# Designing a minibinder against a YceI-like protein

Our target is a lipid/polyisoprenoid-binding YceI-like domain-containing protein from Actinomycetes.

Target sequence: MTPGLTQRLLQSDTAVGSWTLDPARTTVRITHRTLWGMGTVKAAFADVRGGGELRSDHSVAGVITVGAASVDTRHVKRDAHLRGAKFLDVEKHPEIVMTVQSARTSGTALELTGEMAIKGVREPVTLTAEITELTASTLTAHVTGSVDRHRFGVSGNQMGMITGSATVDVDAVFTRV

Starting minibinder: DDDDDYFELKGKNLTYEDLREIARKLLKEKGFPDYTEDDVDTVVYYILPGDFSEDAADFLLELKNQ

Computed backbone of the complex, before any changes:
Amino acid sequence: MTPGLTQRLLQSDTAVGSWTLDPARTTVRITHRTLWGMGTVKAAFADVRGGGELRSDHSVAGVITVGAASVDTRHVKRDAHLRGAKFLDVEKHPEIVMTVQSARTSGTALELTGEMAIKGVREPVTLTAEITELTASTLTAHVTGSVDRHRFGVSGNQMGMITGSATVDVDAVFTRV
Amino acid sequence: DDDDDYFELKGKNLTYEDLREIARKLLKEKGFPDYTEDDVDTVVYYILPGDFSEDAADFLLELKNQ
Repeated sequence: MTPGLTQRLLQSDTAVGSWTLDPARTTVRITHRTLWGMGTVKAAFADVRGGGELRSDHSVAGVITVGAASVDTRHVKRDAHLRGAKFLDVEKHPEIVMTVQSARTSGTALELTGEMAIKGVREPVTLTAEITELTASTLTAHVTGSVDRHRFGVSGNQMGMITGSATVDVDAVFTRV
Repeated sequence: DDDDDYFELKGKNLTYEDLREIARKLLKEKGFPDYTEDDVDTVVYYILPGDFSEDAADFLLELKNQ
């Protein structure tokens, strides 16, 4: 059995150093249920940036920043609604920030622990990452998790129509600094 | 209305007004009989475009026909 890339990341010095997110190769997707559970809306954010560091003691730190106005559900009126004050309120809160404070192995994946800031509200979050590529110059991770928008005051639907929990799905590509 | 597009649901072409009527019935069904026209428009934004299961699509079409 060859060890997985996640295990090699944490057990060798190969990835030690600083990494910059490649916006052109990174995707950020959010999925949530709508219409009291009957429908699904998929959103992408095109404006993404960030970076991270893997230290010699194999601790991990990083920041990924998403431009909230870049939300795209492939429907212009819905996108305008989501940018409005009742939802993302992008005029006042232009950035969504995920700060990774630590990582530990969990089976074949990494459990990322940190803080997410949405609409000026900061909350602890846990996400799961799997390393899908690791070379001398490229580090790719698939990150998944669940986020409850009500924790951040994103409560702009009337009548509970949009469920609170959203699935986060990120394909992050980093290049060595 | 100014919206010439239709929404296809299980092979049925629904006009914008069809979707508003579905939205009104859905709001009543979910216990919000005092909805405003802004509430109706909000619900329509989440029907258009929508990803629905077969059962959900059947339910929405059934509401149209009530």

Nobody measured binding here; every structure and effect you will see is a computer prediction.

## Helix 2 and its surroundings

We begin with D39->Q/L60->F. The binder's D39 rests against target M159, while L60, in helix 3, has no steady partner. The predicted verdict is affinity-enhancing, so we keep both. Q39 stays on M159, and F60 reaches target L35 and M38. The larger ring plausibly fills out a hydrophobic patch, though we cannot divide the credit.

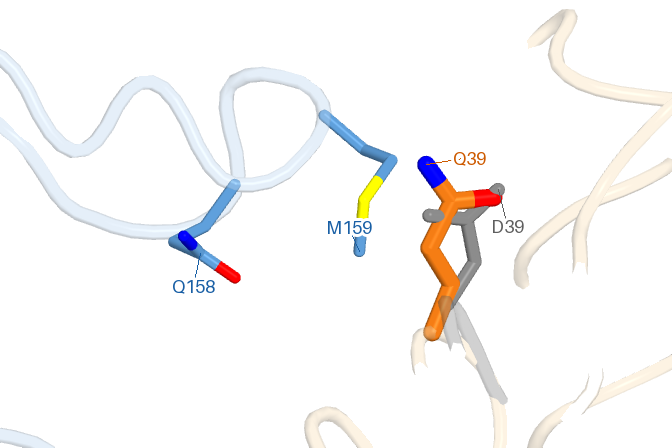
D39->Q beside target Q158 and M159, with the old side chain gray, the new one orange and target residues blue. Dashes in these pictures mark polar contacts in a single prediction; some don't hold up in repeat predictions, and the text doesn't count them.

Next is Y46->E/P49->T, both in helix 2. Y46 touches target T34, L35, V41, R78, H81, M161 and I162, and P49 touches H75 and R78. In this model, the pair appears to leave the binder worse at binding, and we drop it. E46 hydrogen-bonds to target T34 and forms a salt bridge with R78, while T49 hydrogen-bonds to R78. Those polar links probably cannot repay the lost packing.

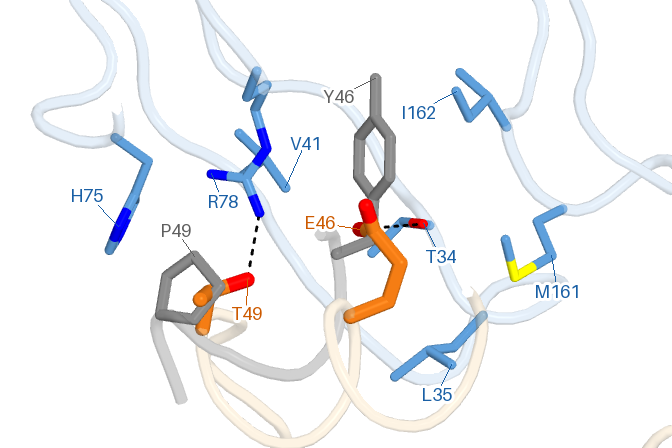
Y46->E/P49->T with target T34, L35, V41, H75, R78, M161 and I162.

Now take V43->D/F52->Y. V43 sits against target W36 and M161; F52, in the loop after helix 2, grazes L35, M38 and G39. If we apply these, predicted binding goes down sharply. Y52 settles against the same target residues, but D43 trades its partners for Q158, and the whole pose shifts. A carboxylate among nonpolar side chains is the likely culprit.

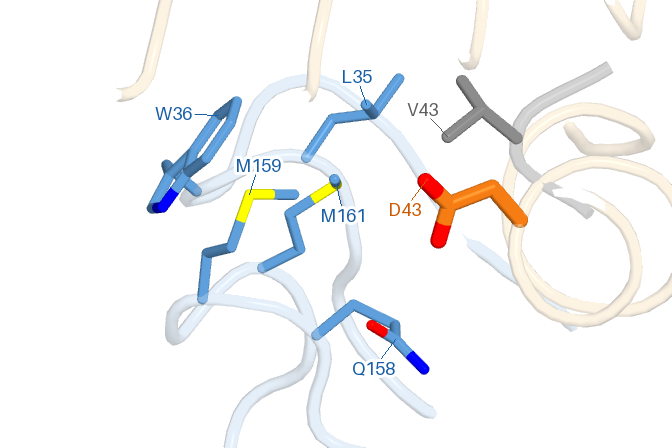
V43->D with target L35, W36, Q158, M159 and M161.

Step four is P49->I/F52->H, replacing the proline against target H75 and R78 and the ring that skims L35, M38 and G39. The prediction is affinity-enhancing, and this becomes the best design so far. I49 nestles among target V41, R78, H81, L82 and F87, and H52 hydrogen-bonds to the backbone of M38. A branched hydrocarbon seems well suited to that largely nonpolar pocket, although the histidine may contribute.

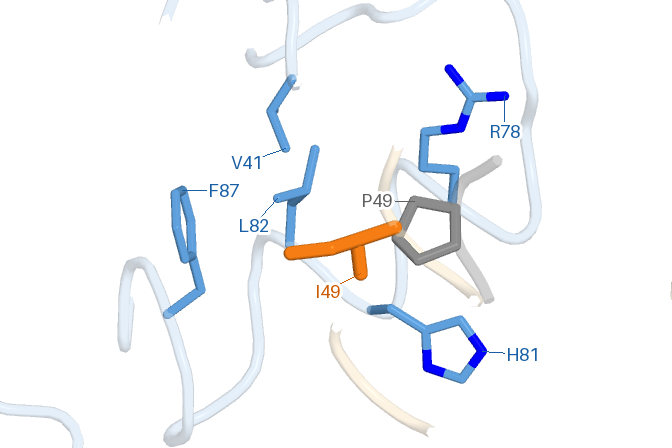
P49->I with target V41, R78, H81, L82 and F87, the old binder overlaid on the new pose.

What about Y46->E alone? The tyrosine now contacts target T34, L35, F87, Q158, M161 and I162. The modelled binder comes out worse at binding, so Y46 stays. Glutamate hydrogen-bonds to target T34 and retains L35 and M161, but loses the rest. This time we can blame one mutation, and I suspect the cost is placing a charge in a greasy site.

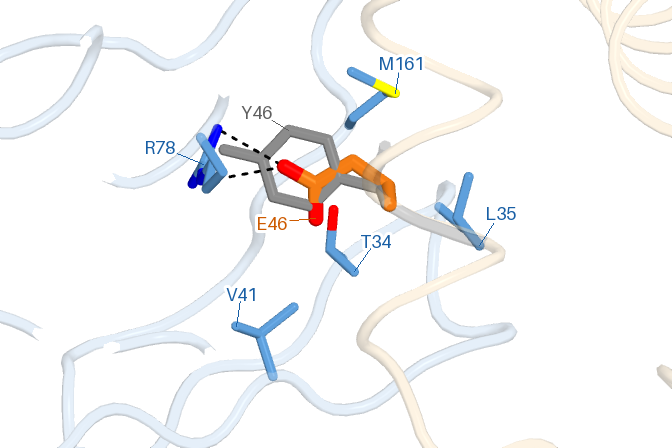
Y46->E with target T34, L35, V41, R78 and M161, the old binder overlaid on the new pose.

## The loops and helix 1

Near the binder's N-terminus, we try D4->G/D5->E. Both aspartates just brush target K77. With these mutations, binding is expected to fall, so we leave them behind. Neither replacement finds a steady partner, and farther away the binder's D51 loses a salt bridge to target R78. Weaker attraction to the lysine is possible, but such faint contacts explain little.

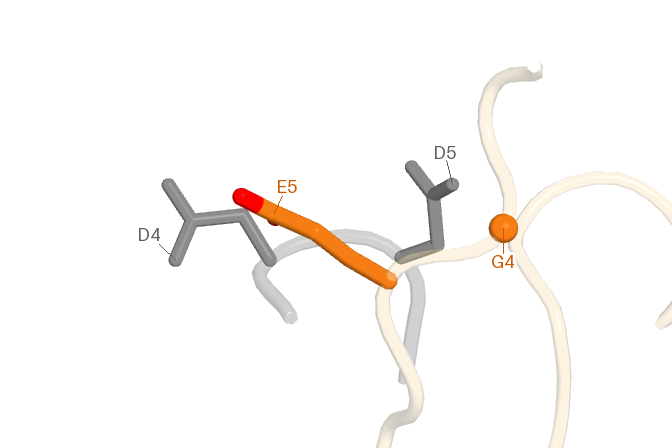
D4->G/D5->E, the old binder overlaid on the new pose, with no target residue close enough to draw.

Then comes G50->S/E62->S. G50, just past helix 2, lightly touches target T40, V41 and R78; E62, in helix 3, has no lasting contact. The computed effect is affinity-enhancing, and we carry both forward. S50 hydrogen-bonds to target T34 and lies against G39, while S62 remains unengaged. A small hydroxyl anchoring the loop to the target's strand is the likelier explanation, though neither mutation is tested alone.

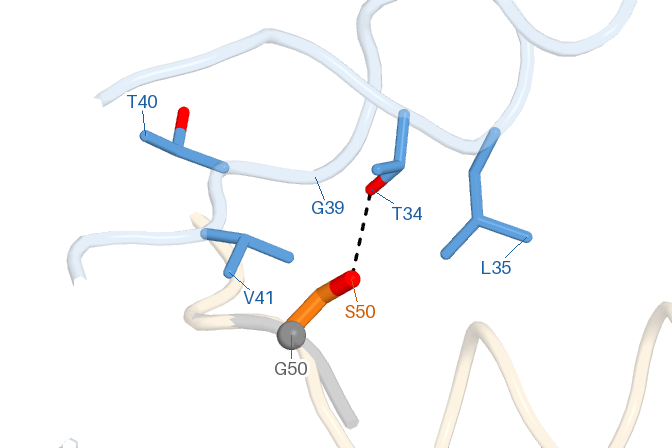
G50->S with target T34, L35, G39, T40 and V41.

Consider D5->Q/K30->M. D5 skims target K77, and K30, in helix 1, lies against W36. The model suggests a poorer binder, so we discard the pair. M30 still meets target W36, Q5 has no steady partner, and the binder's T42 loses its hydrogen bond to target K86. Lysine may offer the tryptophan a cation as well as a carbon chain, but the contacts don't settle it.

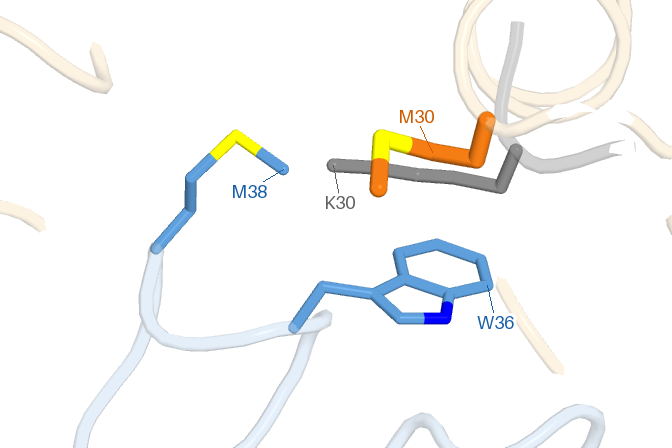
K30->M with target W36 and M38.

Step nine, K30->N/I47->W, changes that lysine against target W36 and the helix 2 isoleucine against L35. Apply them, and predicted binding goes down steeply. Both replacements keep their partners, and the bond from binder T42 to target K86 again disappears. Tryptophan may be too bulky here, or asparagine too short; the contacts alone don't account for so large a loss.

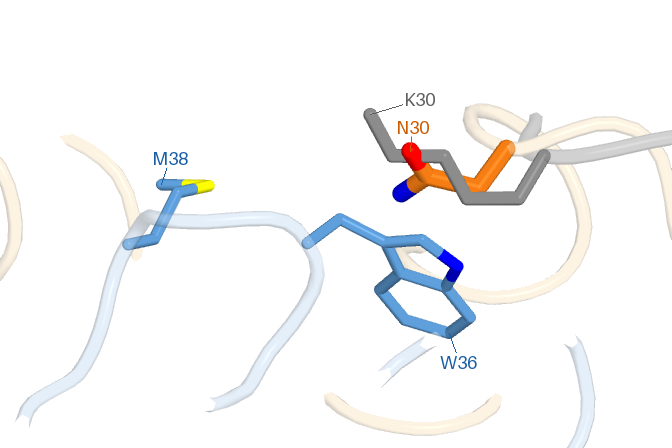
K30->N with target W36 and M38.

## Along the face of helix 2

Still working from step seven, we make Q39->S/V43->S. Q39 contacts target M159, and V43 contacts M161. The predicted label is affinity-reducing. S39 holds on to M159, but S43 only grazes L35 and M161. Methionines generally favor nonpolar company, and a small hydroxyl probably offers too little, which fits our earlier result with aspartate at 43.

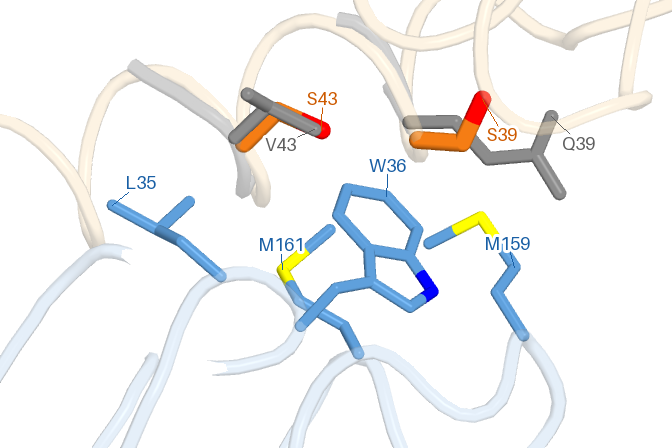
Q39->S/V43->S with target L35, W36, M159 and M161.

Next we have T42->D/I49->T. T42 hydrogen-bonds to target K86 and Q158, and I49 sits among V41, H81, L82 and F87. In the model, this leaves the binder much worse at binding, and we reject it. D42 loses both bonds and merely brushes target M159 and M161. T49 hydrogen-bonds to R78 but abandons the pocket. We have probably removed two anchors at once.

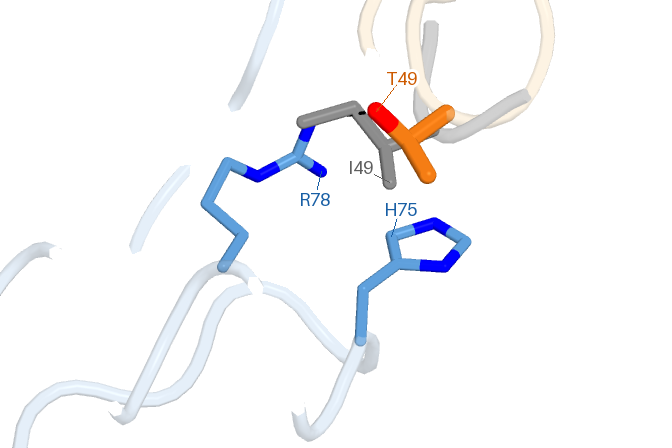
I49->T with target H75 and R78, the old binder overlaid on the new pose.

## Where helix 2 meets the following loop

Here is a single mutation, H52->L. The histidine now only skims target L35, M38 and G39. If we make this swap, predicted binding goes up, giving a new best design so far. Leucine touches the same residues just as lightly, while the binder's I49 gains packing and a backbone hydrogen bond with target R78. Perhaps a nonpolar side chain seats the loop better; its own contacts don't explain the gain.

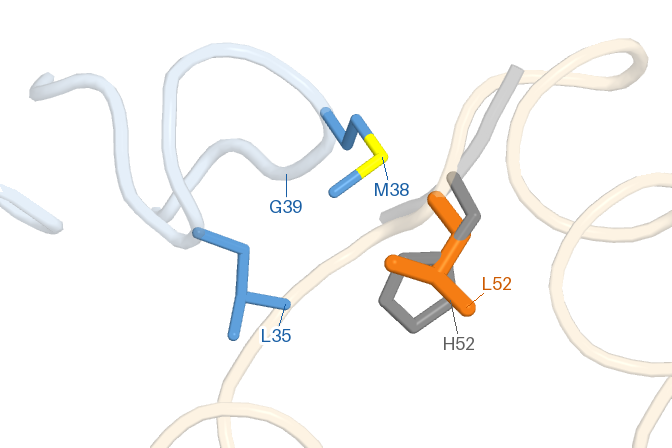
H52->L with target L35, M38 and G39.

Now for Y46->T/D51->R. Y46 spans target T34, L35, F87, Q158, M161 and I162, and D51 makes a backbone-to-backbone hydrogen bond with T40. The computed verdict is affinity-neutral, so we stay with step twelve. T46 retains only T34, L35 and M161, and R51 preserves the backbone bond. Glutamate kept those same partners, so its charge may have mattered more than the missing ring, unless R51 is compensating here.

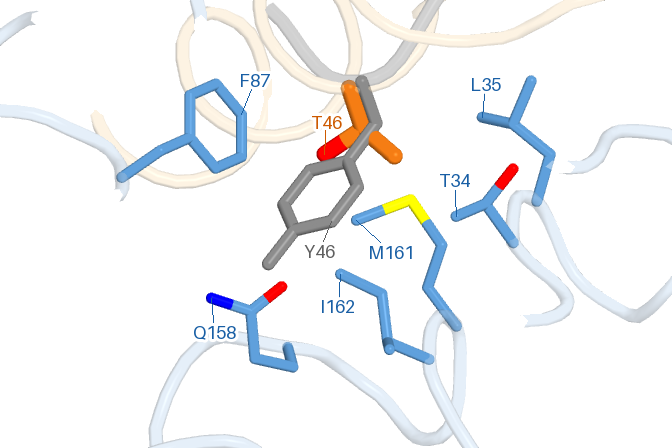
Y46->T with target T34, L35, F87, Q158, M161 and I162.

We turn to L48->T, replacing a helix 2 leucine that leans on target H81. The predicted result is a weaker binder, so leucine stays. Threonine still touches H81 and adds a hydrogen bond to it, but the binder's T42 loses its bond to target K86, and I49 loses packing against R78. Leucine's longer reach and stronger helix preference may position its neighbors better.

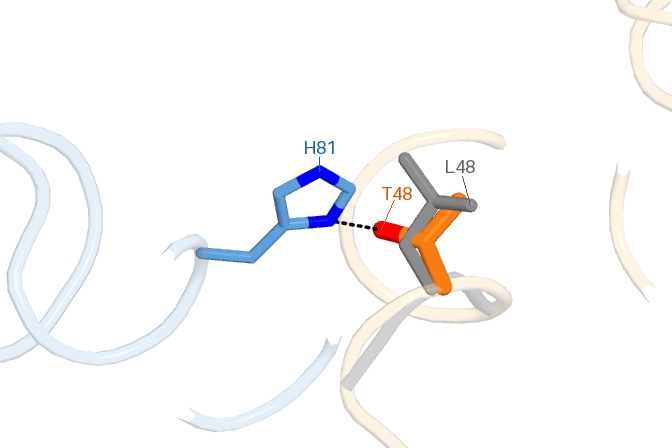
L48->T with target H81.

Step fifteen is Q39->D/L52->H, restoring two earlier residues. Q39 lies against target M159, and L52 grazes L35, M38 and G39. With both applied, modelled binding goes down, and we keep neither. The direct partners are unchanged, although the binder's L27 loses target W36. This agrees with the earlier preference for leucine at 52, but cannot isolate the effect at 39.

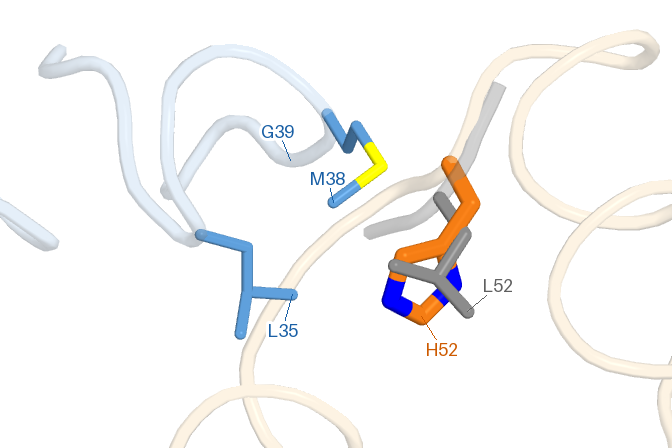
L52->H with target L35, M38 and G39.

## What this target wants

The best design overall comes from step twelve and carries D39->Q/P49->I/G50->S/F52->L/L60->F/E62->S. It is predicted to bind far better than the starting design, with a confidently modelled interface.

Final minibinder: DDDDDYFELKGKNLTYEDLREIARKLLKEKGFPDYTEDQVDTVVYYILISDLSEDAADFFLSLKNQ

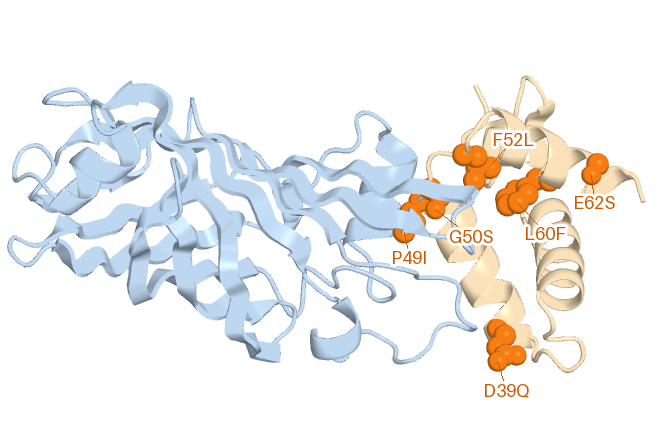
The final complex, with the target pale blue, the binder pale orange and side chains that differ from the start as orange spheres.

The predictions favor a largely hydrophobic helix 2. They put isoleucine at binder position 49, among target V41, L82 and F87, valine at 43 against M161, isoleucine at 47 against L35, and leucine at 48 against H81. Position 46 seems to want an uncharged residue: tyrosine reaches widest, though threonine is tolerated alongside R51.

Around this core, they favor binder F60 over target L35 and M38, leucine over histidine at 52, and binder L27, K30 and Q39 covering target W36 and M159. Binder T42 and S50 supply hydroxyls for target K86 and T34, and the backbone at 51 pairs with target T40. Much of this evidence comes from paired mutations, so individual assignments remain tentative.

They disfavor glutamate at binder position 46 and threonine at 48 and, less certainly, acids at 42 or 43, serine at 43, threonine at 49 and a bulky ring at 47. Above all, avoid trading hydrophobic packing for a new hydrogen bond: on this target, the predictions favor polar contacts that leave the packing intact.